Redesigning a minibinder against a Roadblock/LAMTOR2 domain protein

A histidine stood out on the helical part of the binding site, a polar ring beside a stretch of small alanines and a leucine. Nearby loops added an aspartate, a glycine, several hydrophobic side chains and a second histidine. This surface belonged to the target, a Roadblock/LAMTOR2 domain-containing protein from unclassified Chloroflexota, and the binder was a helical miniprotein of 77 residues. All structures and binding effects described here were predicted by computation, not measured in a laboratory.

Target sequence: MIPTARHFHNPCYTFGMIAQYREDTLRSALQSLAETMPDVRAAVIVNVDGLVVASFPANADDVHDPTGEHSVAATTALIMGLAERTLERLAQGSLERVMIEGAEGTIGVYPCTDDATLAVLISKGAKLGLALTVARRTAQEIRAVLSK

Starting binder sequence: SAEERLEKKLKIAEALALILTGDEEIAKELVDRVREAVKSGTFDVEETLAVAREKFAEKGVPERADELEPFYRRLVR

Folding the sequences together gives this model.
Amino acid sequence: MIPTARHFHNPCYTFGMIAQYREDTLRSALQSLAETMPDVRAAVIVNVDGLVVASFPANADDVHDPTGEHSVAATTALIMGLAERTLERLAQGSLERVMIEGAEGTIGVYPCTDDATLAVLISKGAKLGLALTVARRTAQEIRAVLSK
Amino acid sequence: SAEERLEKKLKIAEALALILTGDEEIAKELVDRVREAVKSGTFDVEETLAVAREKFAEKGVPERADELEPFYRRLVR
């Protein structure tokens, strides 16, 4: 470490401060994804406890909104469960991703760690190949943040 | 806080029930029942799943209530 003129006063070693730093970093990753790909309508990171860890757009949450963070999280859980059971039954190994394309858009679901999953809702007309590449890269970033 | 984490989990459970039934009132009734049971210390997963199956049966999809089980087990974790 390069010496500085001051004591290290960052309370990053408390559990609460570490959790807040990770949440802010994850939120920034979703904002970056959306800035890179304007066709992203929603993006959500869900942890194993069933909590939304970060979302884009932030704070726009009505449980009755079909593209709101709670609806996307619930939908993601159903997709993950079915996909995992399907691969297990067919002896095809662990889930790497799920893509469901509809007439008005696509949802992509990317496991990031054993404890966190990225879901991305992409609108119709997007350059799907690019959007999926950026989403996969974002999932790798999330894995790196959460694997410390 | 524990109460904030519970409410976040309850919102996801409500959204799930709404997706599974298409019925806002059923979803609200279930989540309100679960909230009260957790706060009073009487929450039981199997009992709650039985109630959910009865309510989902009103929409012709009683077996879909089984999708709620993992979420209910995580509520008090």

In the starting model, the binder's first helix lay across target His70, Ala73, Ala74 and Leu78 and reached the loops at Asp49, Leu51, Val63 and His64. Its second helix touched target His64, and its fourth met target residues including Val48, Asp49 and Arg85. Each trial was made from, and compared with, the best design so far, called the baseline.

In trial 1, incorporating Leu20Ala into the binder's first helix was predicted to reduce affinity. Leu20 had rested against target Leu78, and with alanine the binder could not be placed reliably on the target. A lone methyl group was presumably too short to maintain that hydrophobic contact. The starting design remained the baseline.

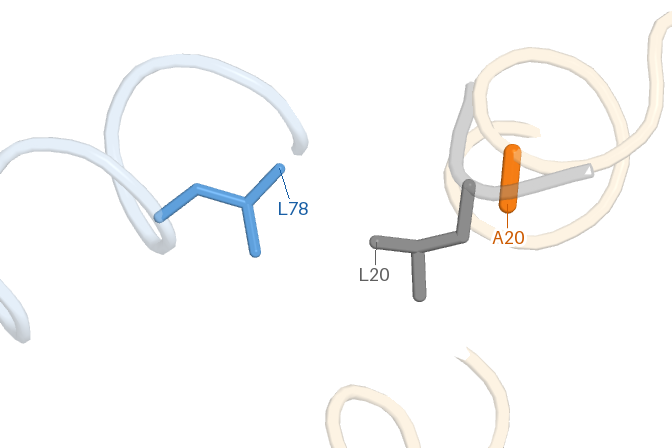
Leu20Ala is shown beside target Leu78, with the old side chain in gray, the new one in orange and the target in blue. Each close-up shows one of several predicted models, with close polar atoms joined by dashes; the text counts only contacts that most of the models share.

In trial 2, the Leu16Met variant's predicted affinity rose above the baseline. Both side chains reached from the first helix to target Ala74 and Leu78, so the differences lay around them. Binder Ile19 gained packing against target Ala74, Thr75 and Leu78, while binder Ile12, Ala15 and Glu67 lost touch with target Leu51, His70 and Leu78, respectively. Unbranched, flexible methionine may have let the next turn of the helix settle closer to the target. The change was carried forward.

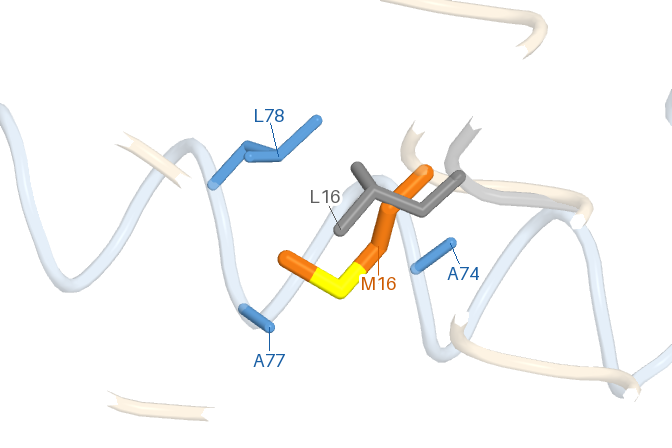
Leu16Met is shown with target Ala74, Ala77 and Leu78.

Trial 3 combined Ile12Gln and Met16Trp, which were expected to leave the binder far less able to bind the target. Ile12 had covered target Ala73 and Ala74, and Met16, a turn along the first helix, had covered Ala74 and Leu78. No dependable model of the new complex emerged. A bulky tryptophan may not have fitted between the helices, and burying glutamine's amide may have been costly, but neither change was tested alone. Both were dropped.

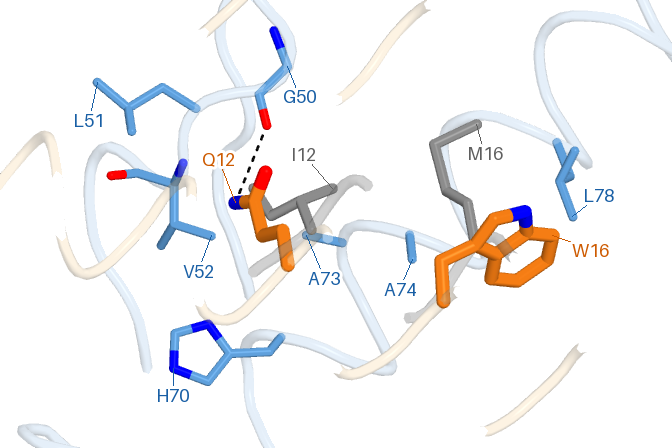
Ile12Gln and Met16Trp are shown among target Gly50, Leu51, Val52, His70, Ala73, Ala74 and Leu78.

In trial 4, incorporating Ile19Asp was predicted to reduce affinity sharply. From the first helix, Ile19 had lain against target Ala74, Thr75 and Leu78, whereas the aspartate variant's position on the target was uncertain. A carboxylate is costly to remove from water, and this largely nonpolar patch probably offered little in return. Ile19 stayed.

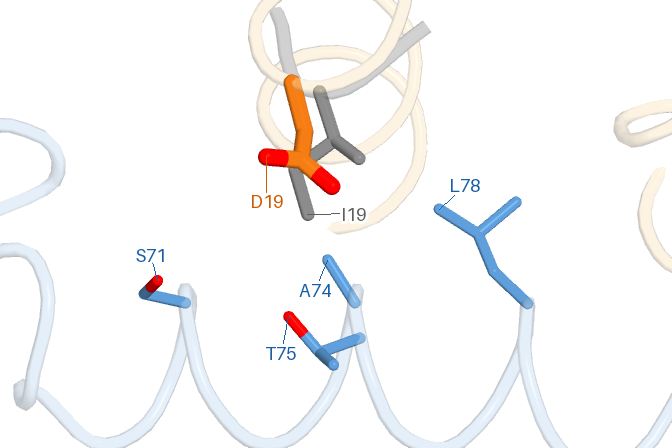
Ile19Asp is shown with target Ser71, Ala74, Thr75 and Leu78.

In trial 5, the Lys8Gln variant's computed affinity climbed above the baseline. Lys8, early in the first helix, had only grazed target Leu51 and His70. Glutamine settled against Leu51, Val52 and His70 and formed a hydrogen bond to the Val52 backbone. Its shorter, neutral side chain seemed to fit the space between the target's loop and helix better than a long, charged one. Gln8 joined Met16 in the baseline.

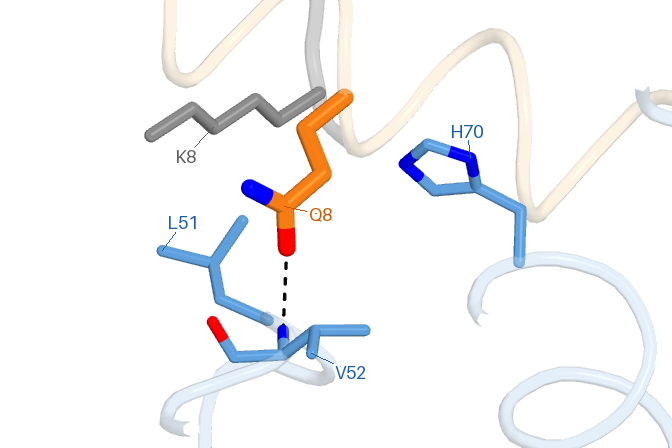
Lys8Gln is shown with target Leu51, Val52 and His70.

In trial 6, the reversion Met16Leu was expected to leave the binder much less able to bind. Leucine still touched target Ala74 and Leu78, but binder Ile19 lost target Leu78, binder Phe71 lost target Gly50, and the salt bridge from binder Glu67 to target Arg85 broke. New packing by binder Ala15, Glu67 and Phe71 apparently did not compensate. As in trial 2, methionine's advantage seemed to lie in how it positioned other residues, and it was retained.

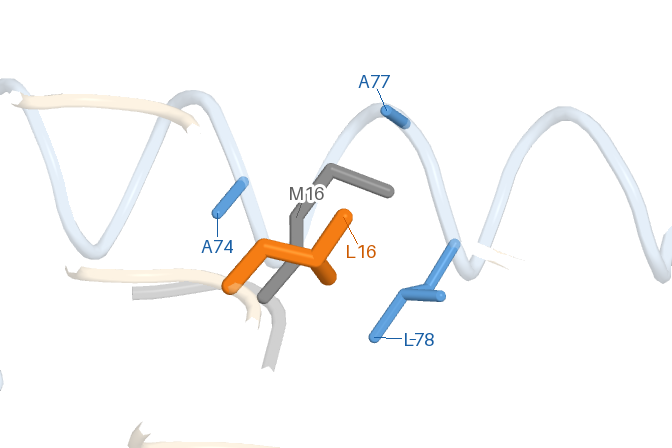
Met16Leu is shown with target Ala74, Ala77 and Leu78.

In trial 7, incorporating Glu24Lys was predicted to leave affinity about the same. This second-helix position leaned on target His64 with either side chain. Tolerance of a full charge reversal suggested that the contact depended little on charge. The baseline kept Glu24.

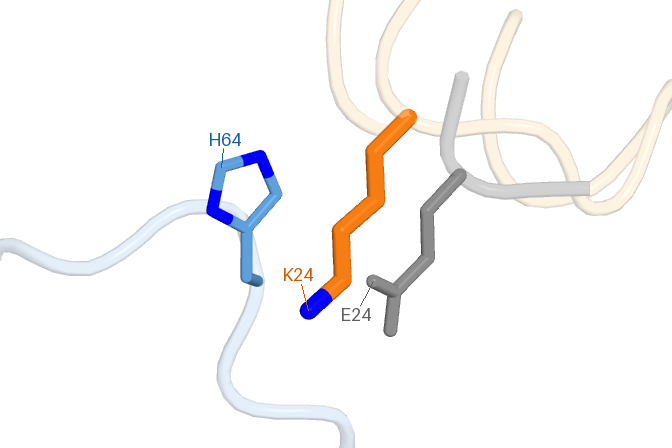
Glu24Lys is shown beside target His64.

In trial 8, the modelled affinity of a variant with Phe71Tyr and Arg74Ala sank far below the baseline. In the binder's fourth helix, Phe71 had rested on target Gly50, while Arg74 had packed against target Val48 and hydrogen-bonded to its backbone. The variant yielded no trustworthy bound arrangement. Alanine could not supply arginine's side-chain hydrogen bond, and tyrosine's hydroxyl may have crowded the loop, but their effects could not be separated. Neither change was kept.

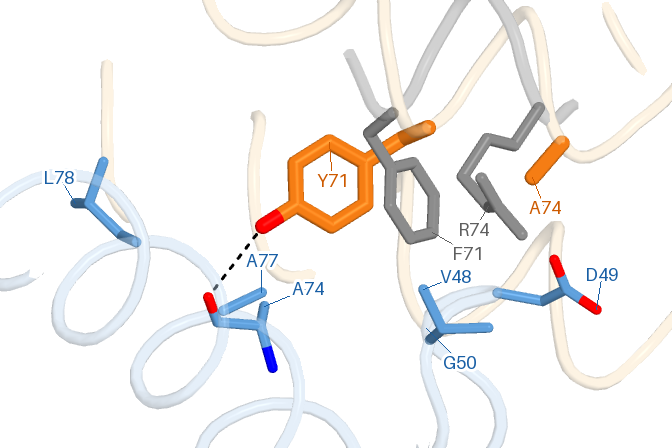
Phe71Tyr and Arg74Ala are shown with target Val48, Asp49, Gly50, Ala74, Ala77 and Leu78.

In trial 9, Glu24Tyr was predicted to leave the binder far less able to bind. Tyrosine lay against target His64 just as glutamate had, so the contacts did not explain the loss. Since lysine had been tolerated, the position may have preferred a flexible, water-loving side chain to an aromatic ring. Glu24 stayed.

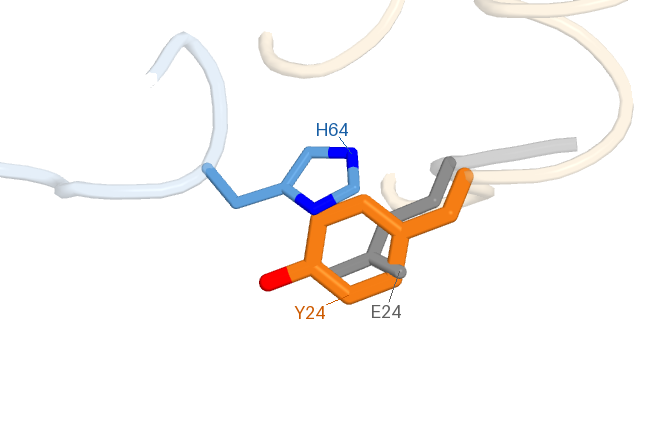
Glu24Tyr is shown beside target His64.

In trial 10, incorporating Gln8Arg and Glu67Leu was expected to reduce affinity greatly. Arg8 kept the contact with target Leu51 and the hydrogen bond to the Val52 backbone, but no longer packed against Val52 or His70. In the fourth helix, Leu67 traded the salt bridge with target Arg85 for contact with target Leu82. Elsewhere, binder Arg5 and Lys9 engaged target Asp49 and binder Met16 reached target Ala77, while binder Ile12 left target Ala73. Either change could have been responsible, and the pair was discarded.

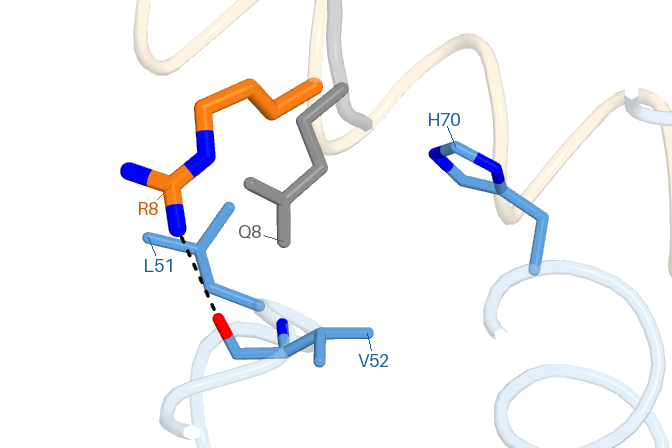
Gln8Arg is shown with target Leu51, Val52 and His70.

In trial 11, with Gln8Arg alone, predicted affinity fell far below the baseline. Arginine again hydrogen-bonded to the target's Val52 backbone, but glutamine's packing against Leu51, Val52 and His70 was gone. This change was thus sufficient for a large loss, although the effect of Glu67Leu remained unknown. Keeping a hydrogen bond was apparently not enough when the rest of the side chain fitted poorly. Gln8 was retained.

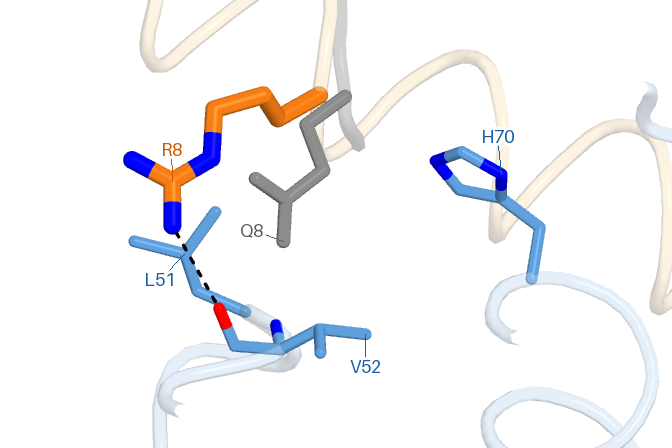
The single change Gln8Arg is shown near target Leu51, Val52 and His70.

Trial 12 paired Ile12Thr with Leu18Gly, both in the first helix, and the variant was predicted to be better able to bind the target. Ile12 had touched target His70, Ala73 and Ala74. Threonine kept the alanine contacts, added Gly50, and hydrogen-bonded to His70 and the Gly50 backbone. It is branched like isoleucine but smaller, with a hydroxyl that can serve polar groups beside a nonpolar patch. Leu18 had merely brushed target Val63 and His64, and Gly18 hardly reached His64.

Nearby, binder Glu14 gained packing and a hydrogen bond with target His64, and binder Lys9 met target Asp49. Binder Gln8 let go of target Val52 and now hydrogen-bonded to His70, while binder Ile19 lost target Thr75. Threonine's new bonds offered a plausible explanation, but removing Leu18 might also have made room for Glu14, so neither change could take the credit alone. Both entered the baseline.

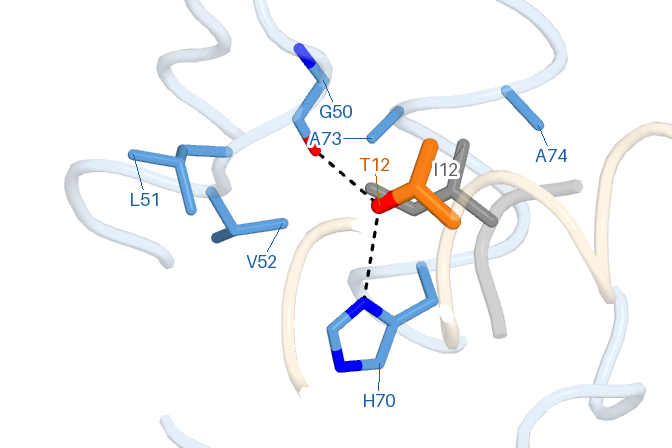
Ile12Thr is shown among target Gly50, Leu51, Val52, His70, Ala73 and Ala74.

In trial 13, incorporating the reversion Gln8Lys was predicted to lower affinity. Glutamine had both packed against and hydrogen-bonded to target His70, whereas lysine lay on Leu51. Binder Thr12 also lost its hydrogen bond to His70, and binder Ile19 left target Ala74. Glutamine therefore remained preferable even without its Val52 bond, perhaps because it helped organize the polar contacts around the histidine. It stayed in the baseline.

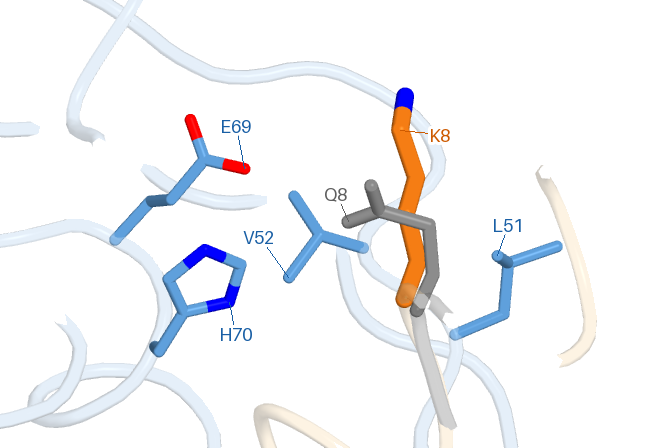
Gln8Lys is shown with target Leu51, Val52, Glu69 and His70.

In trial 14, the Phe71Lys variant's computed affinity dropped far below the baseline. The phenyl ring had covered target Asp49 and Gly50, while lysine touched only Gly50 and formed no salt bridge with the aspartate. Binder Gln8 lost its packing on target His70, and binder Thr12 and Glu14 lost their hydrogen bonds to the target's histidines, although binder Ile19 and Glu24 gained contacts. Glycine leaves the backbone exposed, and a flat ring probably covered it better than a charged chain. Phe71 was kept.

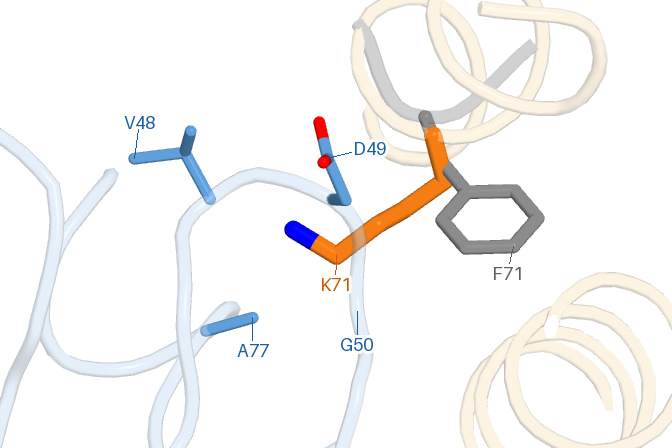
Phe71Lys is shown with target Val48, Asp49, Gly50 and Ala77.

In trial 15, Arg74Tyr was expected to leave the binder much less able to bind. In this baseline, binder Arg74 lay along target Val48 and Asp49 and formed a salt bridge with the latter. Tyrosine retained only the packing against Asp49. The acidic loop appeared to favor arginine's reach and positive charge, and the change was rejected.

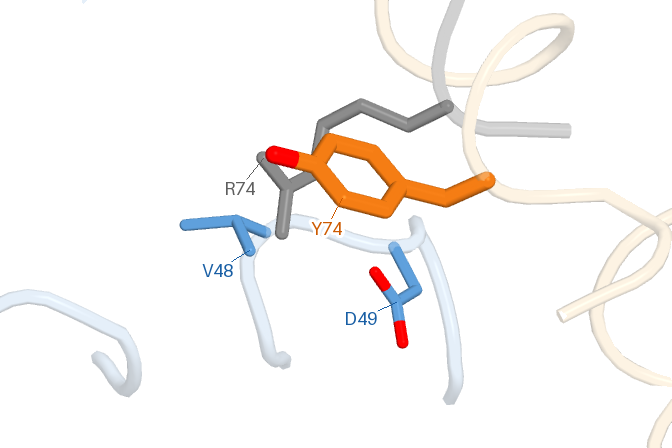
Arg74Tyr is shown beside target Val48 and Asp49.

In trial 16, incorporating Met16Leu, now alongside Thr12 and Gly18, was predicted to reduce affinity. Leucine again preserved the contacts with target Ala74 and Leu78, but binder Gln8 no longer packed against target His70, nor binder Ile19 against target Ala74. The penalty was less severe than in trial 6. In every comparison of the two residues, Ile19 had packed more fully with methionine present, which supported an indirect effect. Met16 remained.

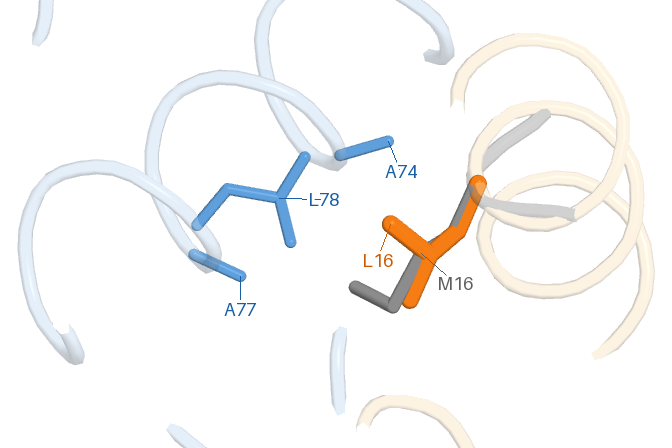
Met16Leu is shown near target Ala74, Ala77 and Leu78.

In trial 17, the predicted affinity of a variant with Arg5Met and Ala27Glu sank far below the baseline. Met5, in the first helix, rested on target Leu51 as arginine had. In the second helix, Glu27 hydrogen-bonded to target His64, which alanine had scarcely reached. However, binder Glu14 lost its hold on His64 and binder Ala15 left target His70, while binder Ile19 gained target Leu78. The new glutamate may have displaced Glu14, or losing a positive charge near the acidic loop may have mattered. Neither change was isolated, and neither was kept.

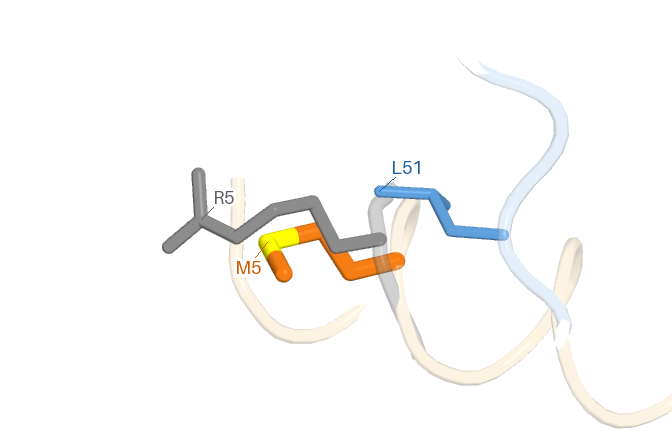
Arg5Met is shown beside target Leu51.

In trial 18, Leu20Phe was predicted to leave the binder far less able to bind. Phenylalanine still met target Leu78, but along the first helix Ile19 lost target Ala74, Thr12 lost its hydrogen bond to target His70, and Gln8 lost its packing there. The larger ring may have nudged the helix out of position. Together with the alanine variant, this suggested a need for a medium-sized side chain, and Leu20 stayed.

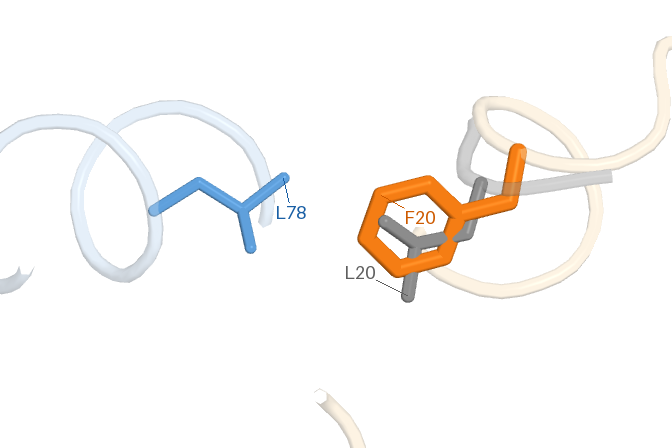
Leu20Phe is shown beside target Leu78.

In trial 19, incorporating Ala15Val in the first helix was expected to reduce affinity sharply. Alanine had touched target His70, and valine reached Ser71 and Ala74 as well, with binder Met16 and Ile19 also gaining contacts. Yet target His70 lost its packing with binder Gln8 and its hydrogen bond with binder Thr12, and binder Glu14 left target Val63. The extra methyl groups probably acted as a wedge, adding contacts at the expense of more valuable ones. Ala15 was retained.

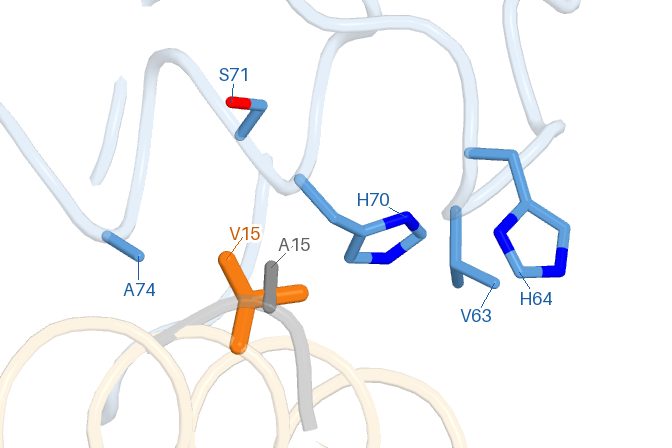
Ala15Val is shown with target Val63, His64, His70, Ser71 and Ala74.

The best design overall was the one from trial 12, carrying Lys8Gln, Ile12Thr, Leu16Met and Leu18Gly. It was predicted to bind far better than the starting design, and its interface was modelled with confidence.

Final binder sequence: SAEERLEQKLKTAEAMAGILTGDEEIAKELVDRVREAVKSGTFDVEETLAVAREKFAEKGVPERADELEPFYRRLVR

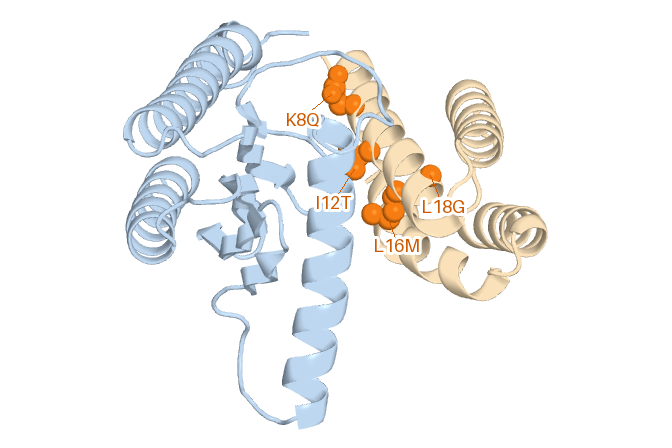
The whole final complex is shown with the target in pale blue, the binder in pale orange and the side chains that differ from the start as orange spheres.

Against this target, the predictions favored a first helix that surrounded target His70 with compact, neutral side chains: glutamine at binder position 8, alanine at 15 and threonine at 12, the last tested only together with glycine at 18. Over target Ala74 and Leu78, they favored moderately sized hydrophobic residues, namely methionine at 16, isoleucine at 19 and leucine at 20. On the fourth helix, they favored phenylalanine at 71 and arginine at 74 against the target loop from Val48 to Gly50. Binder Glu14 and Glu67 paired with target His64 and Arg85 in the final model, though neither was tested alone.

The predictions argued against long, positive side chains at binder position 8, aspartate at 19, lysine at 71, tyrosine at 24 or 74, and leucine in place of methionine at 16. They also disfavored added bulk at 15 and either shrinking or enlarging the leucine at 20. Overall, they favored a close fit that preserved the hydrogen bonds to target His70 over larger side chains that simply touched more of the target.